The target was a DUF177 domain-containing protein from Acetobacteraceae, or possibly one domain of it: MDAEFSRPLAVGRIPARGMETVVEASDTECRRLAVRLGIPGLRNLSCRYRLAPGRGGEVLAEGWLTAHVTQECVVSLEPFEDALAESFTVRCIPAERFREDDEIDPFSVDEVPYARDIIDLGELATEELSLALDPYPHKPGSRIPDEFVGKEETDPEEKTTRRQPFSALAELKKKQN

The starting design was a 64-residue minibinder with three helices: GYRSLIRRLIRRYWRRALRGEDIQEVFRELRAKLAMIMASSDMTPEQRKAAEALLYEFFEALAQ

Predicted structure:
Amino acid sequence: MDAEFSRPLAVGRIPARGMETVVEASDTECRRLAVRLGIPGLRNLSCRYRLAPGRGGEVLAEGWLTAHVTQECVVSLEPFEDALAESFTVRCIPAERFREDDEIDPFSVDEVPYARDIIDLGELATEELSLALDPYPHKPGSRIPDEFVGKEETDPEEKTTRRQPFSALAELKKKQN
Amino acid sequence: GYRSLIRRLIRRYWRRALRGEDIQEVFRELRAKLAMIMASSDMTPEQRKAAEALLYEFFEALAQ
């Protein structure tokens, strides 16, 4: 187990009424997580959980994650720090009952498998952080409208409608019929 | 595992599309996010292929 931020919780120790707990990463764990996540920096990673046992070993986890991440602005190429705050809900399911081949349902609650009766609250928080990171980070003020959009008001025909690879996919689908 | 993480990612972007965000931007961001996750993991080539297959499954579901 090569987890950078591990906070194992035995499922059998969760009271039937549920429990609340907080996990916080140390400075060393944050440095390792920044490497794992491919970001220049991370600090103050914390996640509060409310855990409720369900049927069949399932555990409903509500989490509230906060962190300060350093990312590189895609426009200015300067590093900047951003505060993240995310709430999330997942159903933790024993791995032997987890089904990875079901169709994706946009309205279902996220499901996360766990093995050996252990839910790792640190790894779960890390996964949520990875889902929350902005793939196109912008330092405040670096996104002055002219850098990514150009002067769209100057050339109305140029493109309120920039063609995207998605348009090409739609045309490919039509031709397969 | 990585499949559960990728499925969670796709579900989040799918919800954004259903809420009315620009589908082209949603796909572009999802591809960028998936690339970010795959670059920071020790996924095998087989696992990367499986992640891309899930992405195409998402595209086909939205195109219906």

The site combined acidic and hydrophobic surfaces. On binder helix 1, R3, R8, R11 and R12 formed salt bridges with a group of target acids, E100, D110, E127 and E128. Nonpolar side chains on the same helix rested against target L131 and the loop bearing I104, P106 and F107. Helix 2 ran from target Y136 past P135 and L133 to R36 and L37, while helix 3 touched target L169.

All structures and outcomes here came from computational prediction, and none was measured in a laboratory. Each mutant was built from, and compared with, the best design up to that point, called the reference.

## Mutant 1: S40A

S40A was predicted to strengthen binding. On helix 2, the serine had hydrogen-bonded to the backbone of target R36 and touched target L37. Alanine gave up that bond but packed against both residues, and the binder shifted on the target. A small nonpolar group probably suited this spot better than a hydroxyl, which must shed water to enter an interface. The mutant became the reference.

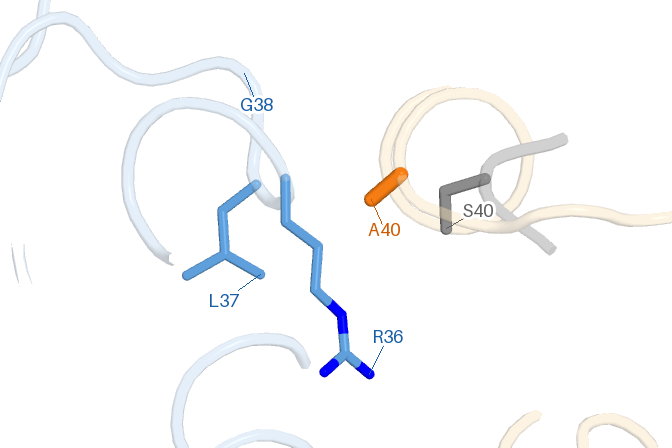
S40A beside target R36, L37 and G38, with the old side chain in gray, the new one in orange and target residues in blue. Only one of the repeated predictions is pictured each time, with dashes for its possible hydrogen bonds; only those that persist from model to model count as bonds in the text.

## Mutant 2: E25D

With E25D, predicted binding was about the same. Neither acid made steady contact with the target from this helix 2 position, so shortening the side chain while preserving its charge had little to disturb. The reference stood.

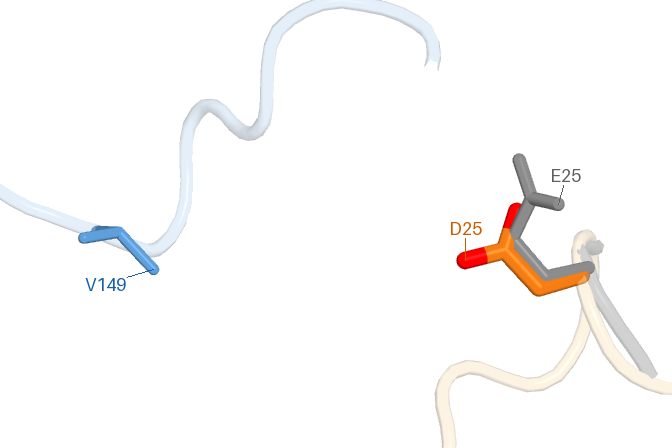
E25D, shown with target V149.

## Mutant 3: M36F

M36F was expected to reduce affinity and was not kept. The methionine on helix 2 had lain against target L133 and P135, whereas phenylalanine retained only L133. Elsewhere, binder R7 gained packing against target E100. Both methionine and phenylalanine are hydrophobic, so shape was the likely problem: a flexible chain can follow a surface that a rigid ring cannot.

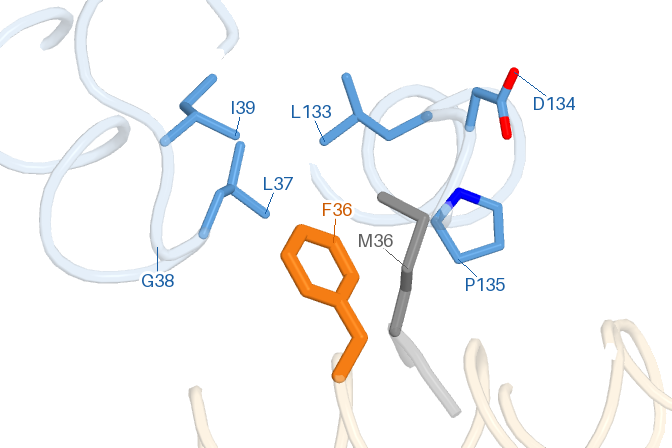
M36F among target residues including L37, L133 and P135.

## Mutant 4: L62E

Predicted binding was weaker with L62E, and the mutation was dropped. Neither residue at this helix 3 position touched the target steadily, so direct contacts did not explain the result. The binder did change its pose, and placing a charge where leucine had been may have disturbed the packing of its own helices.

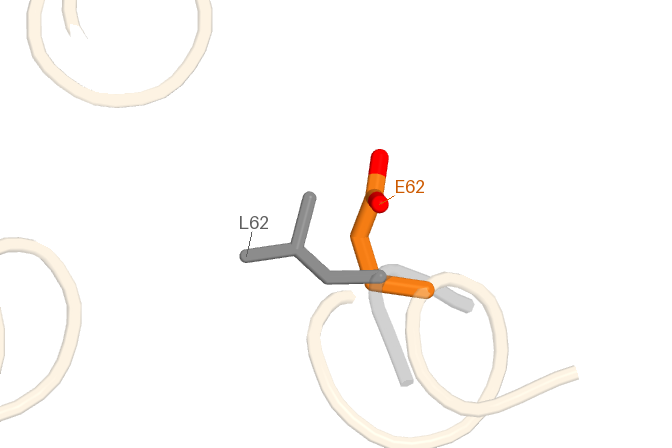
L62E, with the old binder laid onto the new pose and no target residue close enough to draw.

## Mutant 5: R28I

R28I left expected affinity essentially unchanged. The arginine on helix 2 had only grazed target Y136, while isoleucine packed against it. A branched hydrocarbon is a reasonable partner for an aromatic ring, but the fuller contact brought no evident benefit, and the binder kept R28.

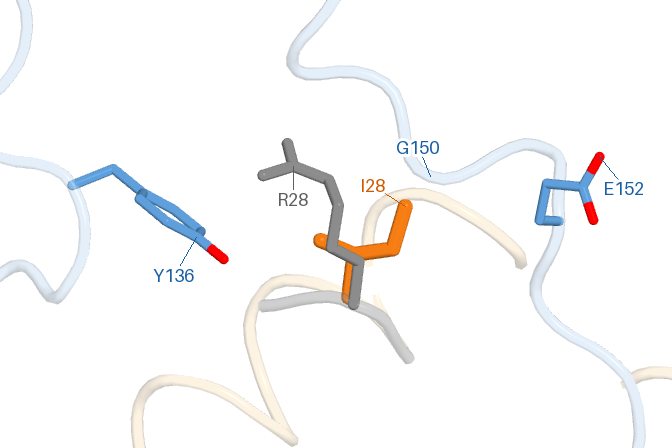
R28I with target Y136, G150 and E152.

## Mutant 6: F59Y

F59Y was predicted neither to strengthen nor to weaken binding. Binder F59, on helix 3, had touched target L169 in the starting design but had no steady partner in the reference, and tyrosine's added hydroxyl found none either. New packing elsewhere, of binder R11 against target D105 and binder K33 against target L133, made no apparent difference. The mutation was set aside.

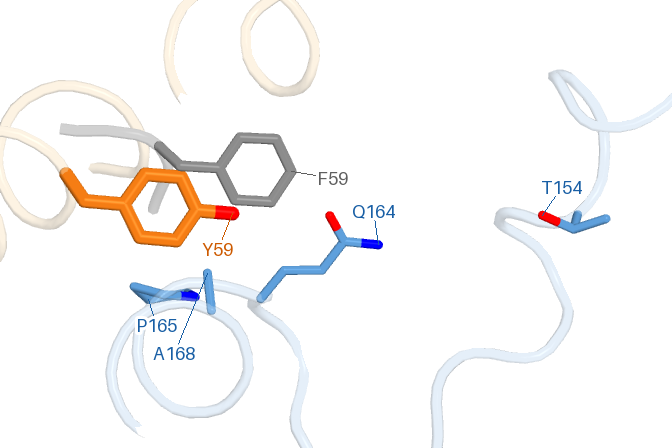
F59Y with target T154, Q164, P165 and A168.

## Mutant 7: R31I

The R31I mutant was expected to be a weaker binder and was discarded. Neither side chain engaged the target steadily from this helix 2 position, and binder R15 even gained a salt bridge to target D110, so the contacts left the loss unexplained. Isoleucine's lower preference for helices, or the removal of positive charge from a binder facing an acidic target, might have contributed.

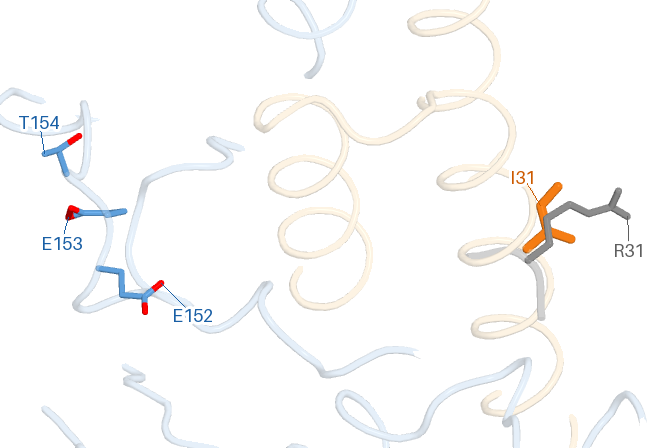
R31I with target E152, E153 and T154.

## Mutant 8: R11Y

R11Y was predicted to weaken binding greatly. From helix 1, the arginine had held a target loop by hydrogen-bonding to the backbone of D105, packing against P106 and forming a salt bridge with D110. Tyrosine replaced all this with packing against target I104. The pose shifted, and binder S4, I10 and E29 lost their respective contacts with target F98, I104 and Y136.

Binder R15 picked up a salt bridge to target D110, but that did not rescue the mutant. The arginine's combination of reach, charge and hydrogen bonding probably helped position the whole binder, and R11 stayed in the reference.

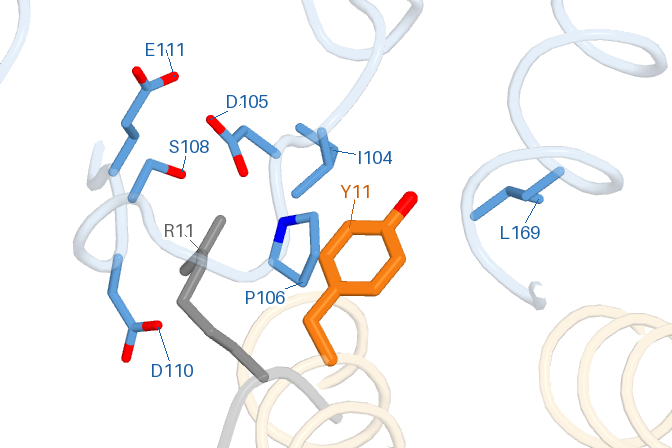
R11Y beside target residues including I104, D105, P106, S108 and D110.

## Mutant 9: S41F

S41F was expected to enhance affinity. The serine on helix 2 had made no steady target contact, whereas phenylalanine reached target R36, E127 and S130. Even charged residues offer a ring something to pack against, because their side chains have hydrocarbon stems. The backbone of binder A40 also gained a hydrogen bond to target R36, and binder R11 packed against target D105, although binder R15 lost its bond to the backbone of target S108.

The gain plausibly came from covering surface that serine was too small to reach. This mutant, carrying S40A/S41F, became the reference.

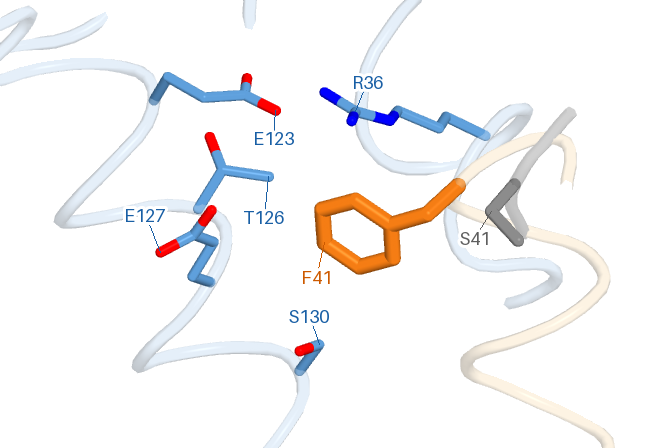
S41F with target R36, E123, T126, E127 and S130.

## Mutant 10: A40L

With A40L, predicted binding was weaker. Leucine preserved alanine's packing against target R36 and L37, as well as the backbone hydrogen bond to target R36. However, the binder shifted, its neighboring F41 lost target E127 and S130, and its S4 lost a hydrogen bond to the backbone of target E111. Binder R15 regained its bond to the backbone of target S108.

Together with the serine result, this suggested that position 40 needed to be both nonpolar and small, with extra bulk displacing the adjacent ring. Alanine was retained.

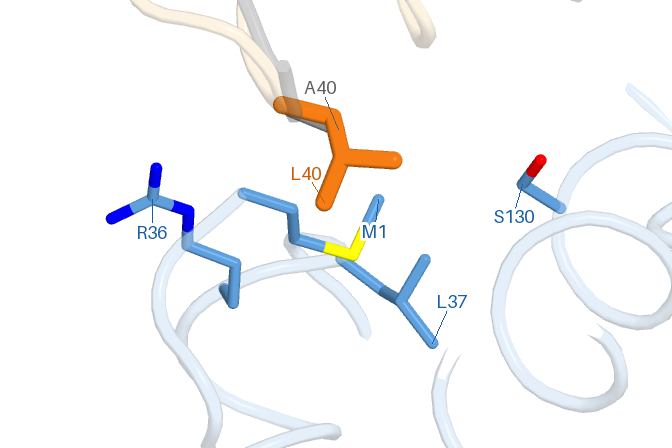
A40L with target M1, R36, L37 and S130.

## Mutant 11: S4A

The S4A mutant was expected to bind about as well as the reference. On helix 1, alanine maintained serine's packing against target F98 and P113 but had no hydroxyl for the backbone of target E111. Binder R11 also lost a hydrogen bond to target S108. These bonds apparently added little on balance, perhaps because water could satisfy the same groups. The mutation was not carried forward.

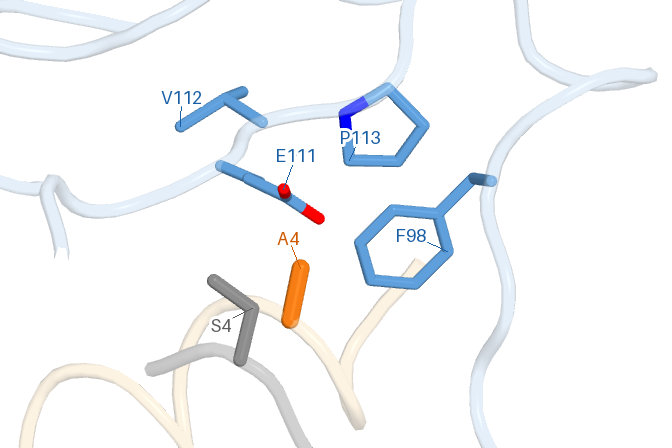
S4A with target F98, E111, V112 and P113.

## Mutant 12: R7K

R7K made no appreciable difference to predicted binding. The arginine on helix 1 had hydrogen-bonded to the target backbone at E100 and D102. Lysine bonded to it at D101 and E103 instead, added a salt bridge to target D101 and still rested against target I104. Elsewhere, binder K33 gained packing against target L133, while binder E29 came close to the like charge of target D134.

This acidic loop seemed able to accommodate either long, positive side chain. With no net gain, the reference kept R7.

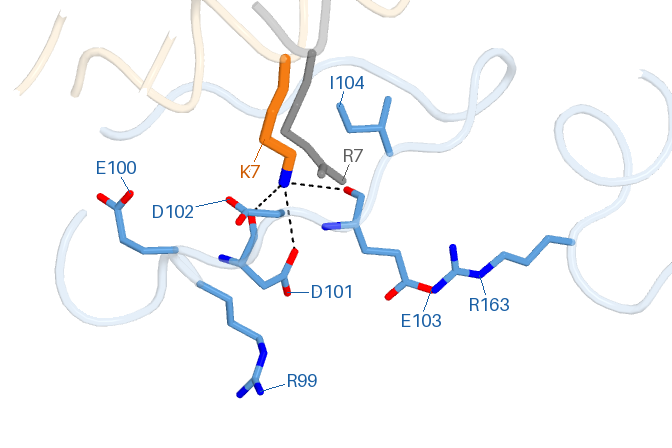
R7K beside target residues R99 through I104 and R163.

## Mutant 13: A53R

Expected affinity held steady with A53R. Neither alanine nor the much longer arginine made lasting target contact from this helix 3 position. Added positive charge without a partner appeared to offer little, even against an acidic target, and the mutation was left out.

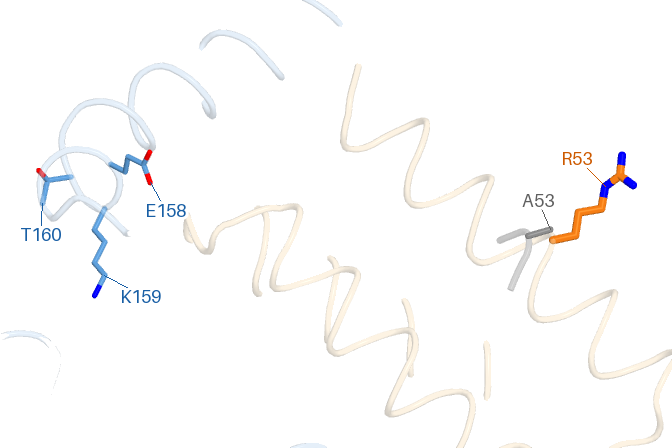
A53R with target E158, K159 and T160.

## Mutant 14: R8Y

The R8Y mutant was expected to be a far weaker binder and was rejected. On helix 1, the arginine had formed salt bridges with target D110, E127 and E128 while packing against target D110, V112 and L131. Tyrosine still packed well, against target V90, D110, E128 and L131, and hydrogen-bonded to E128, but it could form no salt bridge.

The binder also moved: its R12 lost the salt bridge to target E128, and its S4 lost contact with target E111 and P113. A neutral ring probably left the clustered acids without the countercharge they needed.

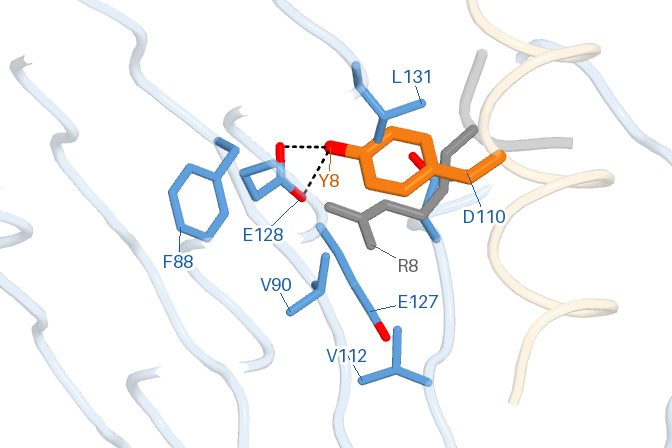
R8Y among target residues including V90, D110, E127, E128 and L131.

## Mutant 15: E25D

E25D, now made in the S40A/S41F background, again left predicted binding about the same. As before, neither acid had a steady target partner, consistent with this helix 2 position lying outside the working interface. The binder kept E25.

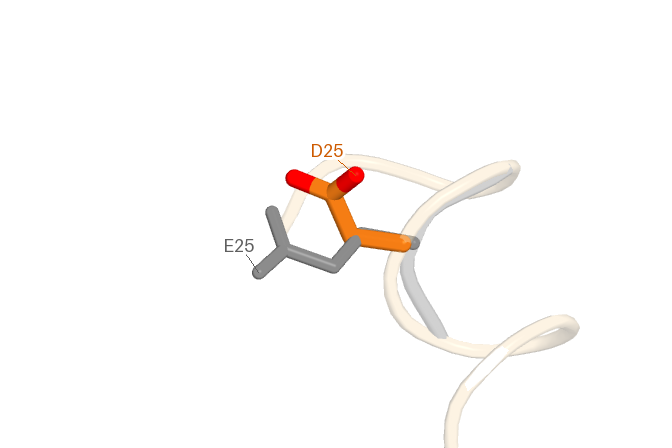
E25D, with no target residue near enough to be drawn.

## Mutant 16: E52R

E52R was expected neither to enhance nor to reduce affinity. It reversed a charge on helix 3, but neither side chain contacted the target steadily. As with A53R, making the binder more positive did not seem sufficient by itself, and the reference was unchanged.

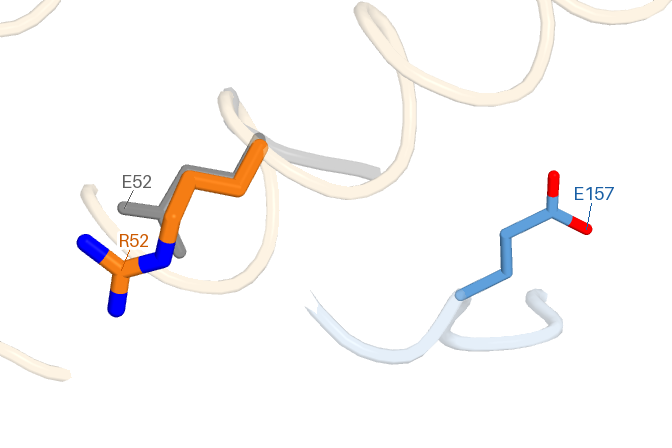
E52R, shown with target E157.

## The final design and what the predictions favored

The best design overall carried S40A/S41F and was expected to be a far stronger binder than the start: GYRSLIRRLIRRYWRRALRGEDIQEVFRELRAKLAMIMAAFDMTPEQRKAAEALLYEFFEALAQ

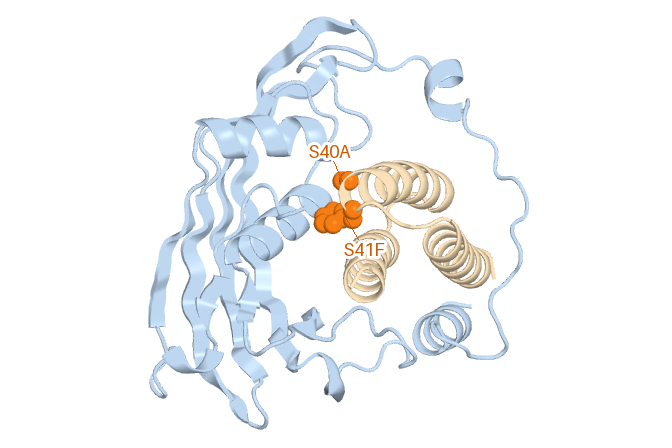
The whole final complex, with the target in pale blue, the binder in pale orange and side chains that differ from the start as orange spheres.

On helix 1, the predictions favored positive side chains placed directly against the target's acids. Binder R8 met target D110, E127 and E128, and binder R11 tied target D110 to the backbone at D105. Tyrosine at either position was very costly, whereas position 7 accepted arginine or lysine and position 4 accepted serine or alanine. Binder L5, L9, I10, W14 and L18 supplied hydrophobic packing, though none was tested by mutation.

On helix 2, they favored nonpolar side chains matched to the available space: flexible methionine over phenylalanine at 36, small alanine over serine or leucine at 40, and phenylalanine over serine at 41, where the ring reached target R36, E127 and S130.

The predictions also argued against assuming that a residue without steady contacts was free to change. Binder R31I and L62E both reduced expected affinity, and in the final design binder L62 did contact target L169 and K173. Arginines added at binder positions 52 and 53 gained nothing, so the placement of charge appeared to matter more than its total.